Side-chain replacements in a minibinder against an integron-associated protein

This site asks a binder to cover exposed aromatic rings while also satisfying the charged side chains and loop backbone around them. Burying the rings is generally favorable, but polar groups that lose their water need new partners. The target is an integron-associated effector binding protein domain-containing protein from Flavobacteriaceae, possibly a single domain of it, and the binder is a helical minibinder of 92 residues. All structures and outcomes here are computed, and no assay stands behind them.

Target sequence: MEQKPTFLDTITGDFLLIKEVVITQDTTYSGLREQFPTHKIWEVGTGYYWIYFDQCFFEGRLFSVALCFKGEHLFSIEFSMDERQTSWEDWSETYELQTEKYYKQWLTSQIGEVPSFDWGKVGVHYDRKGGSTFMWVTYKR

Starting binder sequence: SKLSFTAFKLRLRPLMQQIPSGEFDEDLYEKIKNNSVEDVYDFLKKTYSSAQEIYAVLFGVLDKMEKDDSYYNEEAAKKIKSLLFQVYEANQ

The predicted pose of the binder on its target:
Amino acid sequence: MEQKPTFLDTITGDFLLIKEVVITQDTTYSGLREQFPTHKIWEVGTGYYWIYFDQCFFEGRLFSVALCFKGEHLFSIEFSMDERQTSWEDWSETYELQTEKYYKQWLTSQIGEVPSFDWGKVGVHYDRKGGSTFMWVTYKR
Amino acid sequence: SKLSFTAFKLRLRPLMQQIPSGEFDEDLYEKIKNNSVEDVYDFLKKTYSSAQEIYAVLFGVLDKMEKDDSYYNEEAAKKIKSLLFQVYEANQ
């Protein structure tokens, strides 16, 4: 099925939410580190590396984006719309569950009903322990 | 340098994966329930010498609350996450 990508090319899995760079399955951790040497990173210590892109503006909204690499290879992307909530004081699980529902609707509006893709998968998750709701993209090995 | 709340929440995920949870400290759990975030933060800074140690003990309490419903306390969990945010901000 031909898709007109907005934030994600559903044929290739290319991630387009970050204005400065198109993230593809060929994107490498060391390549991004060289191109964006001041961006925040985190090493998990098991061969996983994270790099962060904050305040990504797309279609009138700000997103926070986290890219996860297994070694040099793109493994997954986690991303969320920046919230009006500013602290744990006004956080609620009810809001997170509403956000999870909204993210599912938003994904459908952007890329249609989400079938299995040749390159990977897209979804939404509420992480109760961490208190976060996010959209995710994973790439087949 | 100020991290958005949403951005912090995404950063918390690999921190929880990377840093092993410490043993459950019931005295710390009770202190969190019964005191302000500010007072507990001061206690943690006096008691532990590194952010990694503080992460480990706080994750241990969160793990206990996730695994054992009799310990689950939403307000304590929110305080712990507030403490994690302060430790993270202070160590950027």

Each variant is made from the running best and compared with it, beginning with the starting binder. Replacement positions always refer to the binder.

1. The short version for A to L at position 7 with Q to V at position 18: likely worse binding. Both sit in helix 1. L7 reaches target Y52, which alanine does not, and V18 keeps the glutamine's contact with target V44. However, binder R11 loses its salt bridge to target D54, so the larger residue at 7 may disturb its neighbor. Neither replacement is kept.

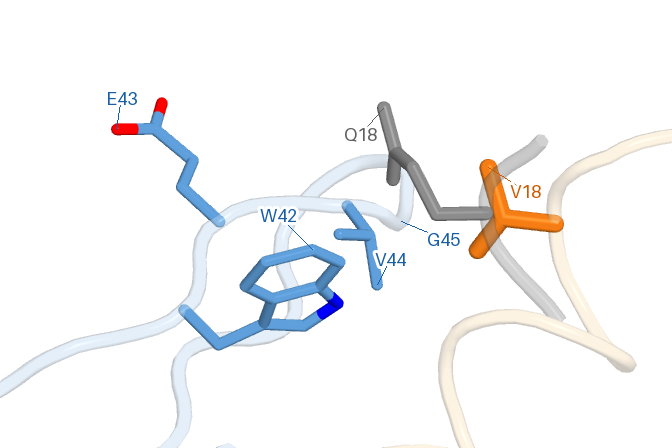
Q to V at position 18 near target W42 and V44, with the old side chain gray, the new one orange and target residues blue. The close-ups each come from a single predicted structure, whose polar contacts are dashed; some don't hold up in repeat predictions, and the text doesn't count them.

2. R to Y at position 11 with K to R at position 78 — predicted call: no difference. Y11 gives up the salt bridge to target D54, stays against target K40 and Y52, and adds target W42. In helix 5, R78 lies against target W88 and W91, which lysine only grazes, and hydrogen bonds to the W88 backbone. Gains and losses may cancel, and the starting binder remains the running best.

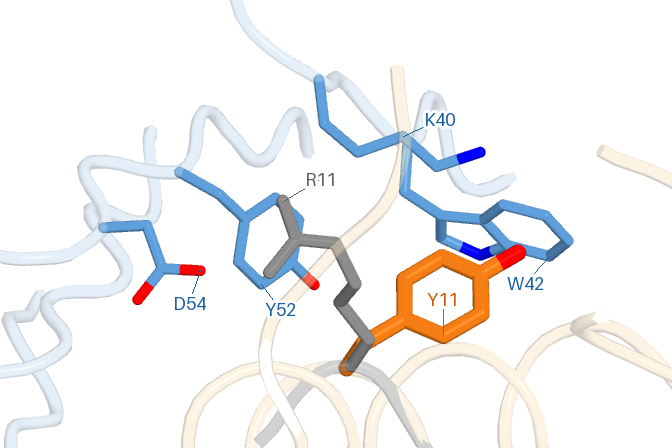
R to Y at position 11, with target K40, W42, Y52 and D54.

3. The variant with L to Y at position 12 and K to S at position 81 is predicted to lose affinity. K81, in helix 5, spans target W88 and G130 and hydrogen bonds to the target K129 backbone, whereas the short serine reaches only W88. Y12 also loosens the leucine's contact with target G130. A weaker hold on this target loop is a plausible cause, and the pair is dropped.

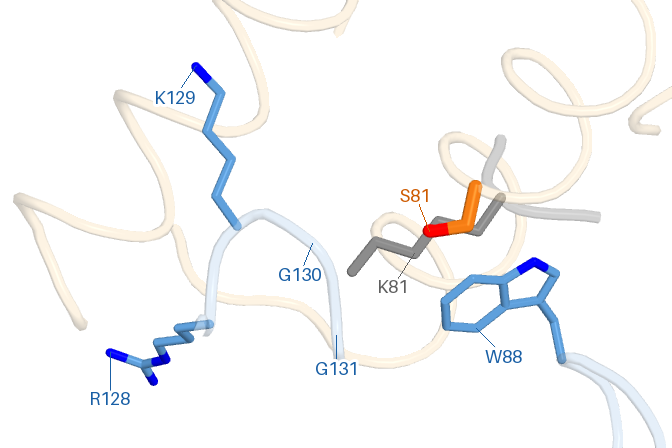
K to S at position 81, with target W88, K129 and G130.

4. Following L to H at position 3 and L to N at position 12, the target is expected to be bound worse than by the running best. Either residue at loop position 3 only brushes target D54. The polar N12 loses the leucine's contact with target G130 and finds no steady partner, while binder K81 loses its hydrogen bond to target K129. Position 12 seems the likelier cause, and neither replacement is kept.

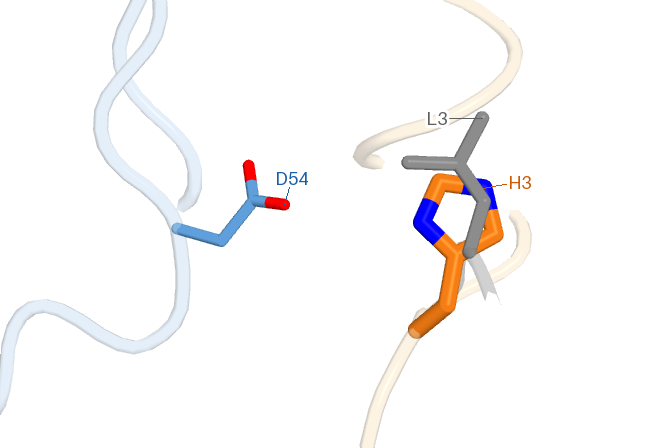
L to H at position 3, beside target D54.

5. Following F to L at position 5, this binder is predicted to bind the target far more strongly. The phenylalanine in helix 1 touches target Q85, T86, S87, W88 and W91, and leucine keeps only W88. Elsewhere, binder L10 gains target V65 and A66, and binder K78 hydrogen bonds to the target E89 backbone. The ring may be too bulky to let the rest of the binder settle. This variant becomes the running best.

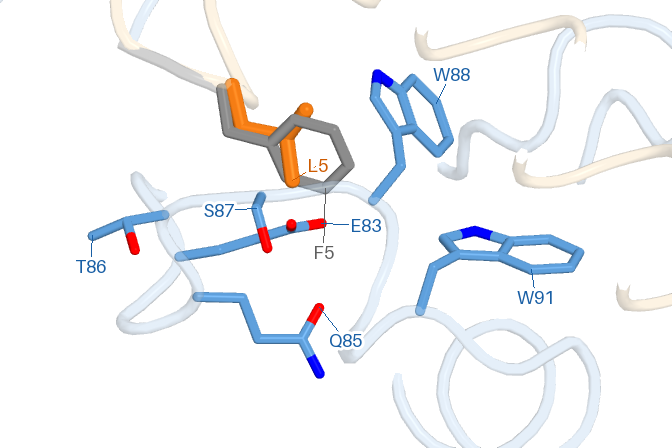
F to L at position 5, with target Q85, T86, S87, W88 and W91.

6. The short version for P to G at position 14 with F to V at position 85: likely better binding. Glycine largely gives up the proline's packing against target W42 and W50, but binder Q17 now meets W50 and hydrogen bonds to it. Position 85, in helix 5, hardly reaches target W88 either way. Removing proline may relax helix 1, although the two effects cannot be separated. Both replacements are carried forward.

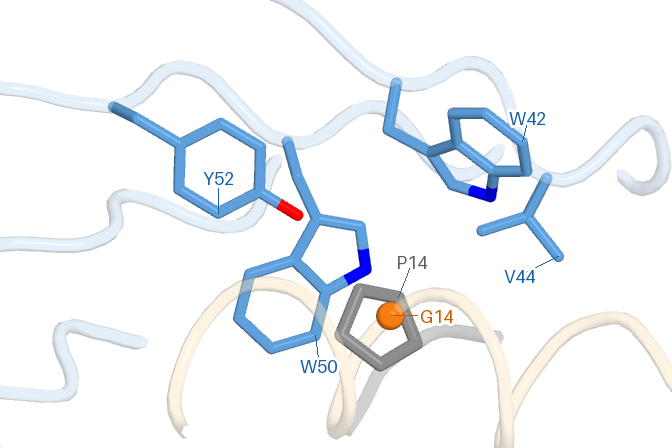
P to G at position 14, with target W42, V44, W50 and Y52.

7. L to Y at position 5 with L to Q at position 12 — predicted call: far worse. Y5 spreads over target E83 and Q85 through W88, much as phenylalanine does, and Q12 loses the contact with target G130. The result fits both crowding by a ring at 5 and a preference for leucine at 12, without showing which matters more. The running best stands.

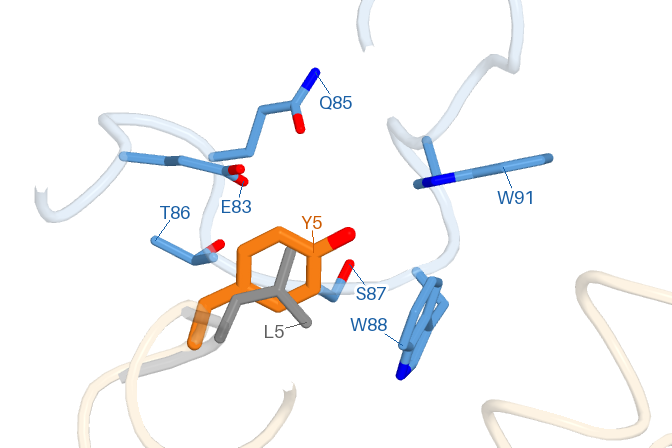
L to Y at position 5, with target E83, Q85, T86, S87 and W88.

8. The variant with Y to E at position 72 keeps its predicted affinity. The tyrosine, in a binder loop, only skims the target. Glutamate forms a salt bridge with target R128 but also sits near the negative charge of target E93, so attraction and repulsion may offset each other. The replacement is not kept.

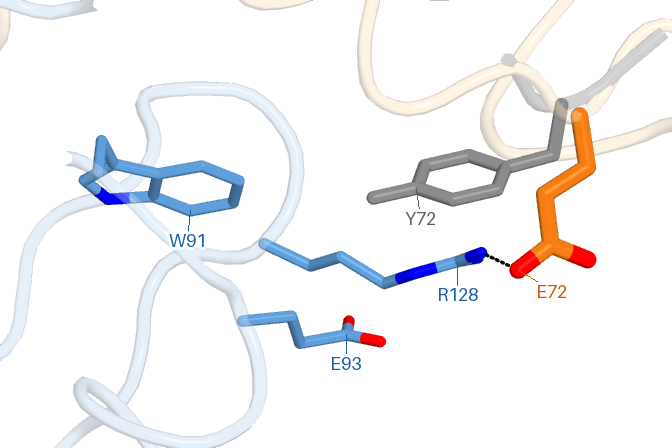
Y to E at position 72, with target W91, E93 and R128.

9. Following L to Y at position 15 and Q to F at position 18, the target is expected to be bound about as well as by the running best. Y15 rests on target W42 as leucine does. F18 trades a hydrogen bond to W42 for wider packing that takes in target Y48, W50 and C68, while binder Q17 loses its hold on W50. The added nonpolar contact may only repay the lost hydrogen bonds, and the pair is set aside.

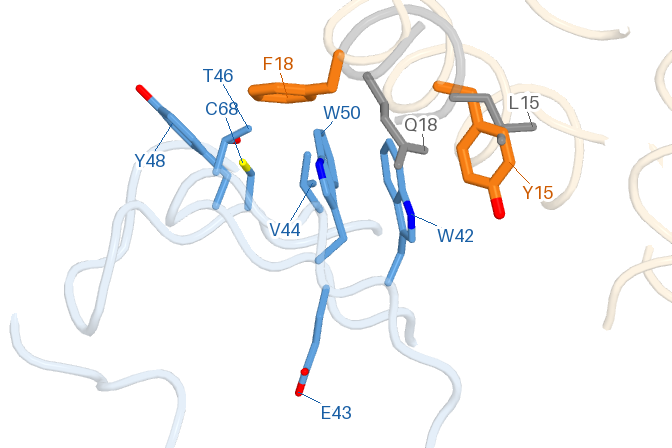
L to Y at position 15 and Q to F at position 18, with target W42, V44, Y48, W50 and C68.

10. Following L to K at position 15, this binder is modelled to bind about as strongly as before. Lysine lies against target W42 just as leucine does, probably through the hydrocarbon part of its side chain. Together with the tyrosine variant, this suggests a tolerant position. Leucine stays.

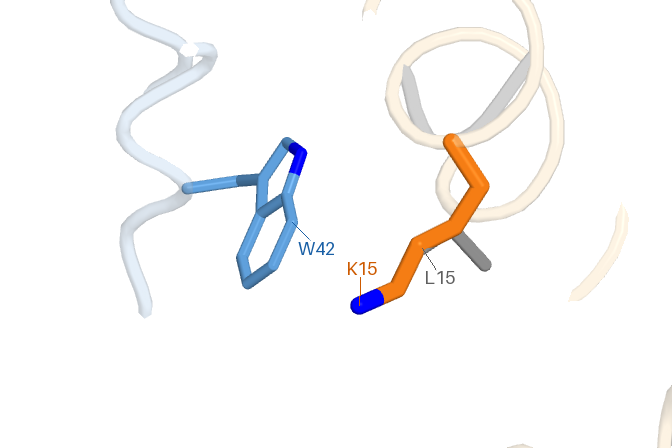
L to K at position 15, beside target W42.

11. The short version for Q to S at position 18 with K to F at position 81: likely better binding. F81 gives up the lysine's hydrogen bond but fits among target W88, W91, K129, G130 and G131, where tryptophan rings and flat glycine backbone plausibly suit an aromatic side chain. S18 exchanges a hydrogen bond to target W42 for one to the target V44 backbone, and the backbone of binder G14 now bonds to W42. Either replacement could contribute, and both enter the running best.

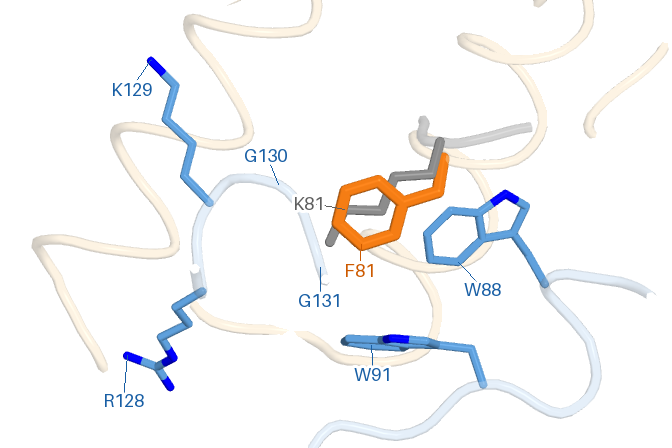
K to F at position 81, with target W88, W91, K129, G130 and G131.

12. S to R at position 4 with R to F at position 11 — predicted call: no difference. Just before helix 1, R4 forms salt bridges with target D54 and D82, where serine makes little contact. F11 loses the arginine's bridge to D54 and adds target W42, while binder T6 loses its hydrogen bonds to the backbone of target M81 and E83. The exchange appears even, and neither replacement is kept.

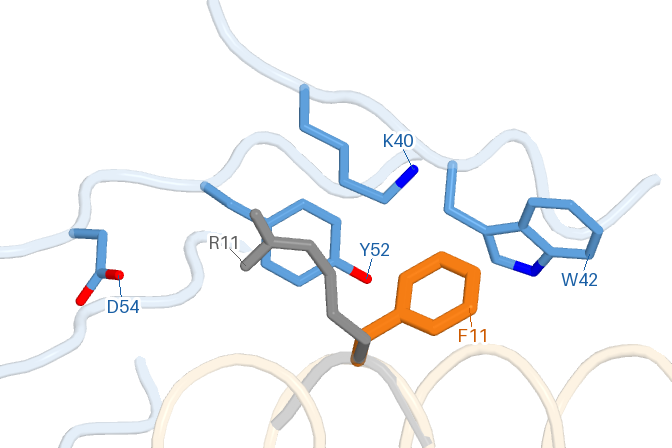
R to F at position 11, with target K40, W42, Y52 and D54.

13. The variant with Q to R at position 17 and F to I at position 81 is predicted to lose affinity. In helix 1, R17 swaps a hydrogen bond to target W50 for a salt bridge with target E78. I81 retains only target W91, leaving target W88 and K129 through G131. The new bridge apparently cannot make up for what is lost, and the running best is unchanged.

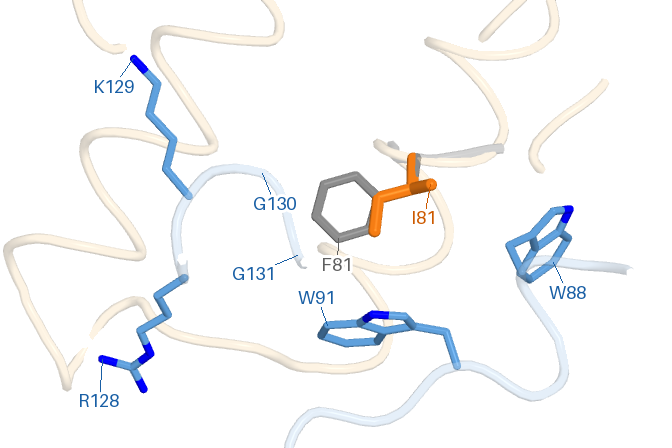
F to I at position 81, with target W88, W91 and K129 through G131.

14. Following L to Q at position 5 and E to D at position 66, the target is expected to be bound about as well as by the running best. Q5 keeps target W88 and hydrogen bonds to the target T86 backbone. In helix 4, the shorter D66 stays against target R128 and K129 while avoiding the like charge of target D127. These apparent gains bring no clear net benefit, and the pair is not kept.

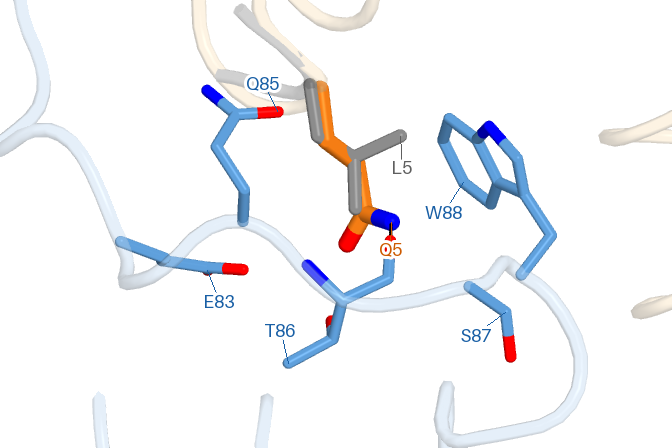
L to Q at position 5, with target Q85, T86 and W88.

15. Following L to A at position 5, this binder is predicted to bind about as strongly as before. Alanine still touches target Q85 but no longer reaches target W88. Since so small a residue suffices, the large gain in variant 5 probably comes from removing the ring more than from adding leucine. The running best retains L5.

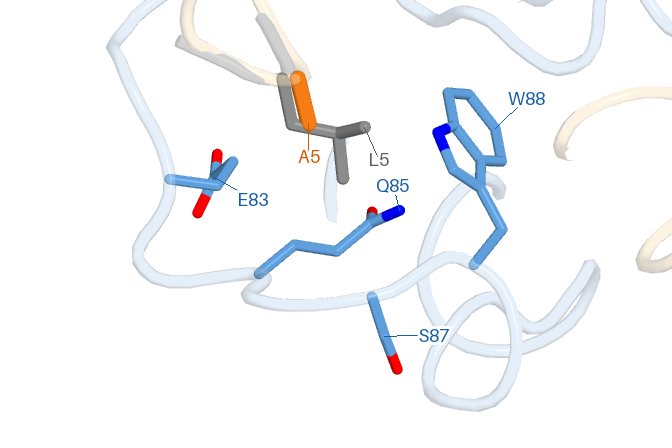
L to A at position 5, with target E83, Q85, S87 and W88.

16. The short version for A to V at position 7 with F to V at position 81: likely worse binding. V7 presses against target D54, which alanine only grazes, placing a nonpolar group beside a charge. V81 keeps target W88 but loses target W91 and K129 through G131. Like isoleucine, valine seems unable to span this space, although position 7 may share the cost. Both are dropped.

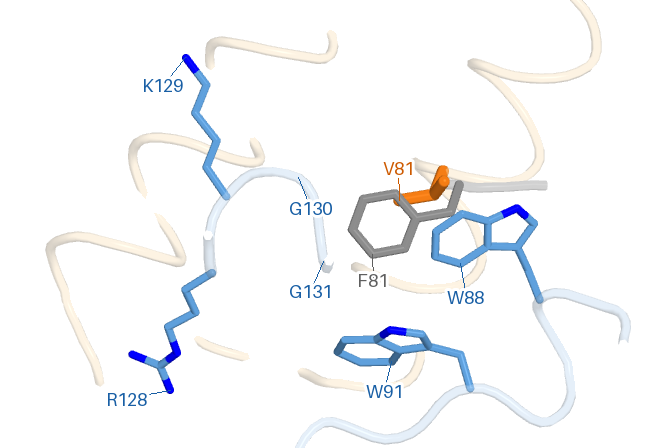
F to V at position 81, with target W88, W91 and K129 through G131.

17. Y to W at position 72 — predicted call: no difference. Tryptophan keeps the tyrosine's contact with target R128 and extends to target W91. Extra contact from this binder loop seems to count for little, in line with the neutral result for glutamate. Tyrosine stays.

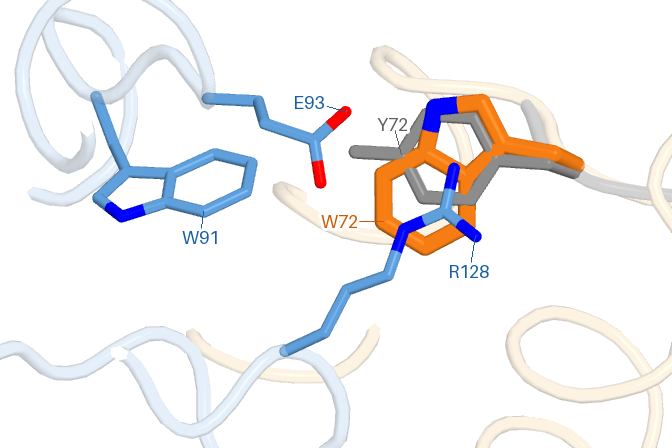
Y to W at position 72, with target W91, E93 and R128.

18. The variant with M to F at position 16 and F to W at position 81 keeps its computed affinity. F16, in helix 1, covers target K129 and G130 as methionine does. W81 preserves the phenylalanine's contacts and adds a hydrogen bond to the target K129 backbone. Either aromatic residue appears to fill the space, and the running best stays as it is.

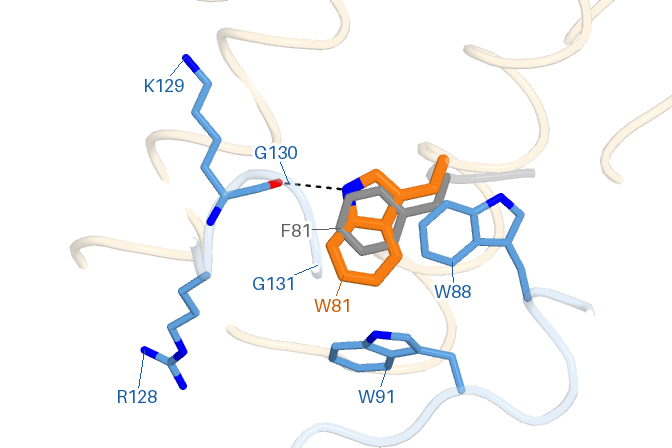
F to W at position 81, with target W88, W91 and K129 through G131.

The best design overall is variant 11, which is predicted to bind far better than the start. It carries F to L at position 5, P to G at position 14, Q to S at position 18, K to F at position 81 and F to V at position 85.

Final binder sequence: SKLSLTAFKLRLRGLMQSIPSGEFDEDLYEKIKNNSVEDVYDFLKKTYSSAQEIYAVLFGVLDKMEKDDSYYNEEAAKKIFSLLVQVYEANQ

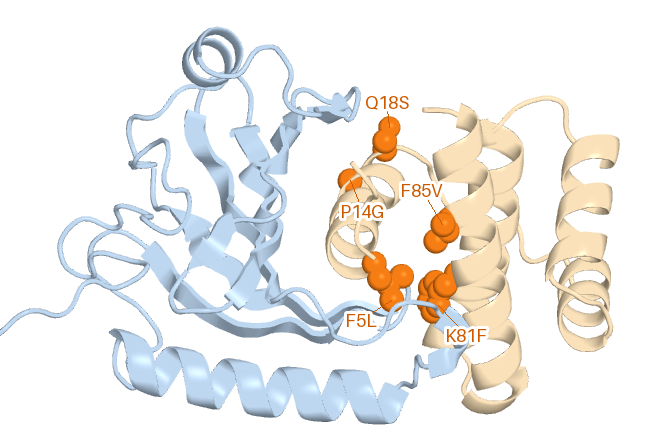
The whole final complex, with the target pale blue, the binder pale orange and side chains that differ from the start as orange spheres.

The predictions favor an interface carried by binder helix 1, with support from helices 4 and 5. Binder K9 pairs with target E83 and E96, and binder R13 with target E78 and D127. Binder F8 covers target W88, binder L10 lies on the target strands, and binder T6 bonds to target backbone. Binder D63 and D69 answer the charges of target K129 and R128. None of these binder positions is varied, so their importance is inferred from contacts alone.

Among the varied positions, the clearest preference is for a nonaromatic residue at 5, where leucine, alanine and probably glutamine all serve. Paired replacements point less firmly to phenylalanine or tryptophan at 81, between the target's tryptophans and its glycine loop, and to leucine at 12 against target G130. They also favor alanine at 7, glycine over proline at 14, and hydrogen-bonding residues such as glutamine at 17 and serine at 18. Positions 11, 15 and 72 accept quite different side chains with little predicted effect. The choices to avoid, on these predictions, are an aromatic ring at 5, larger aliphatic residues at 7, polar residues at 12, and small or beta-branched residues at 81.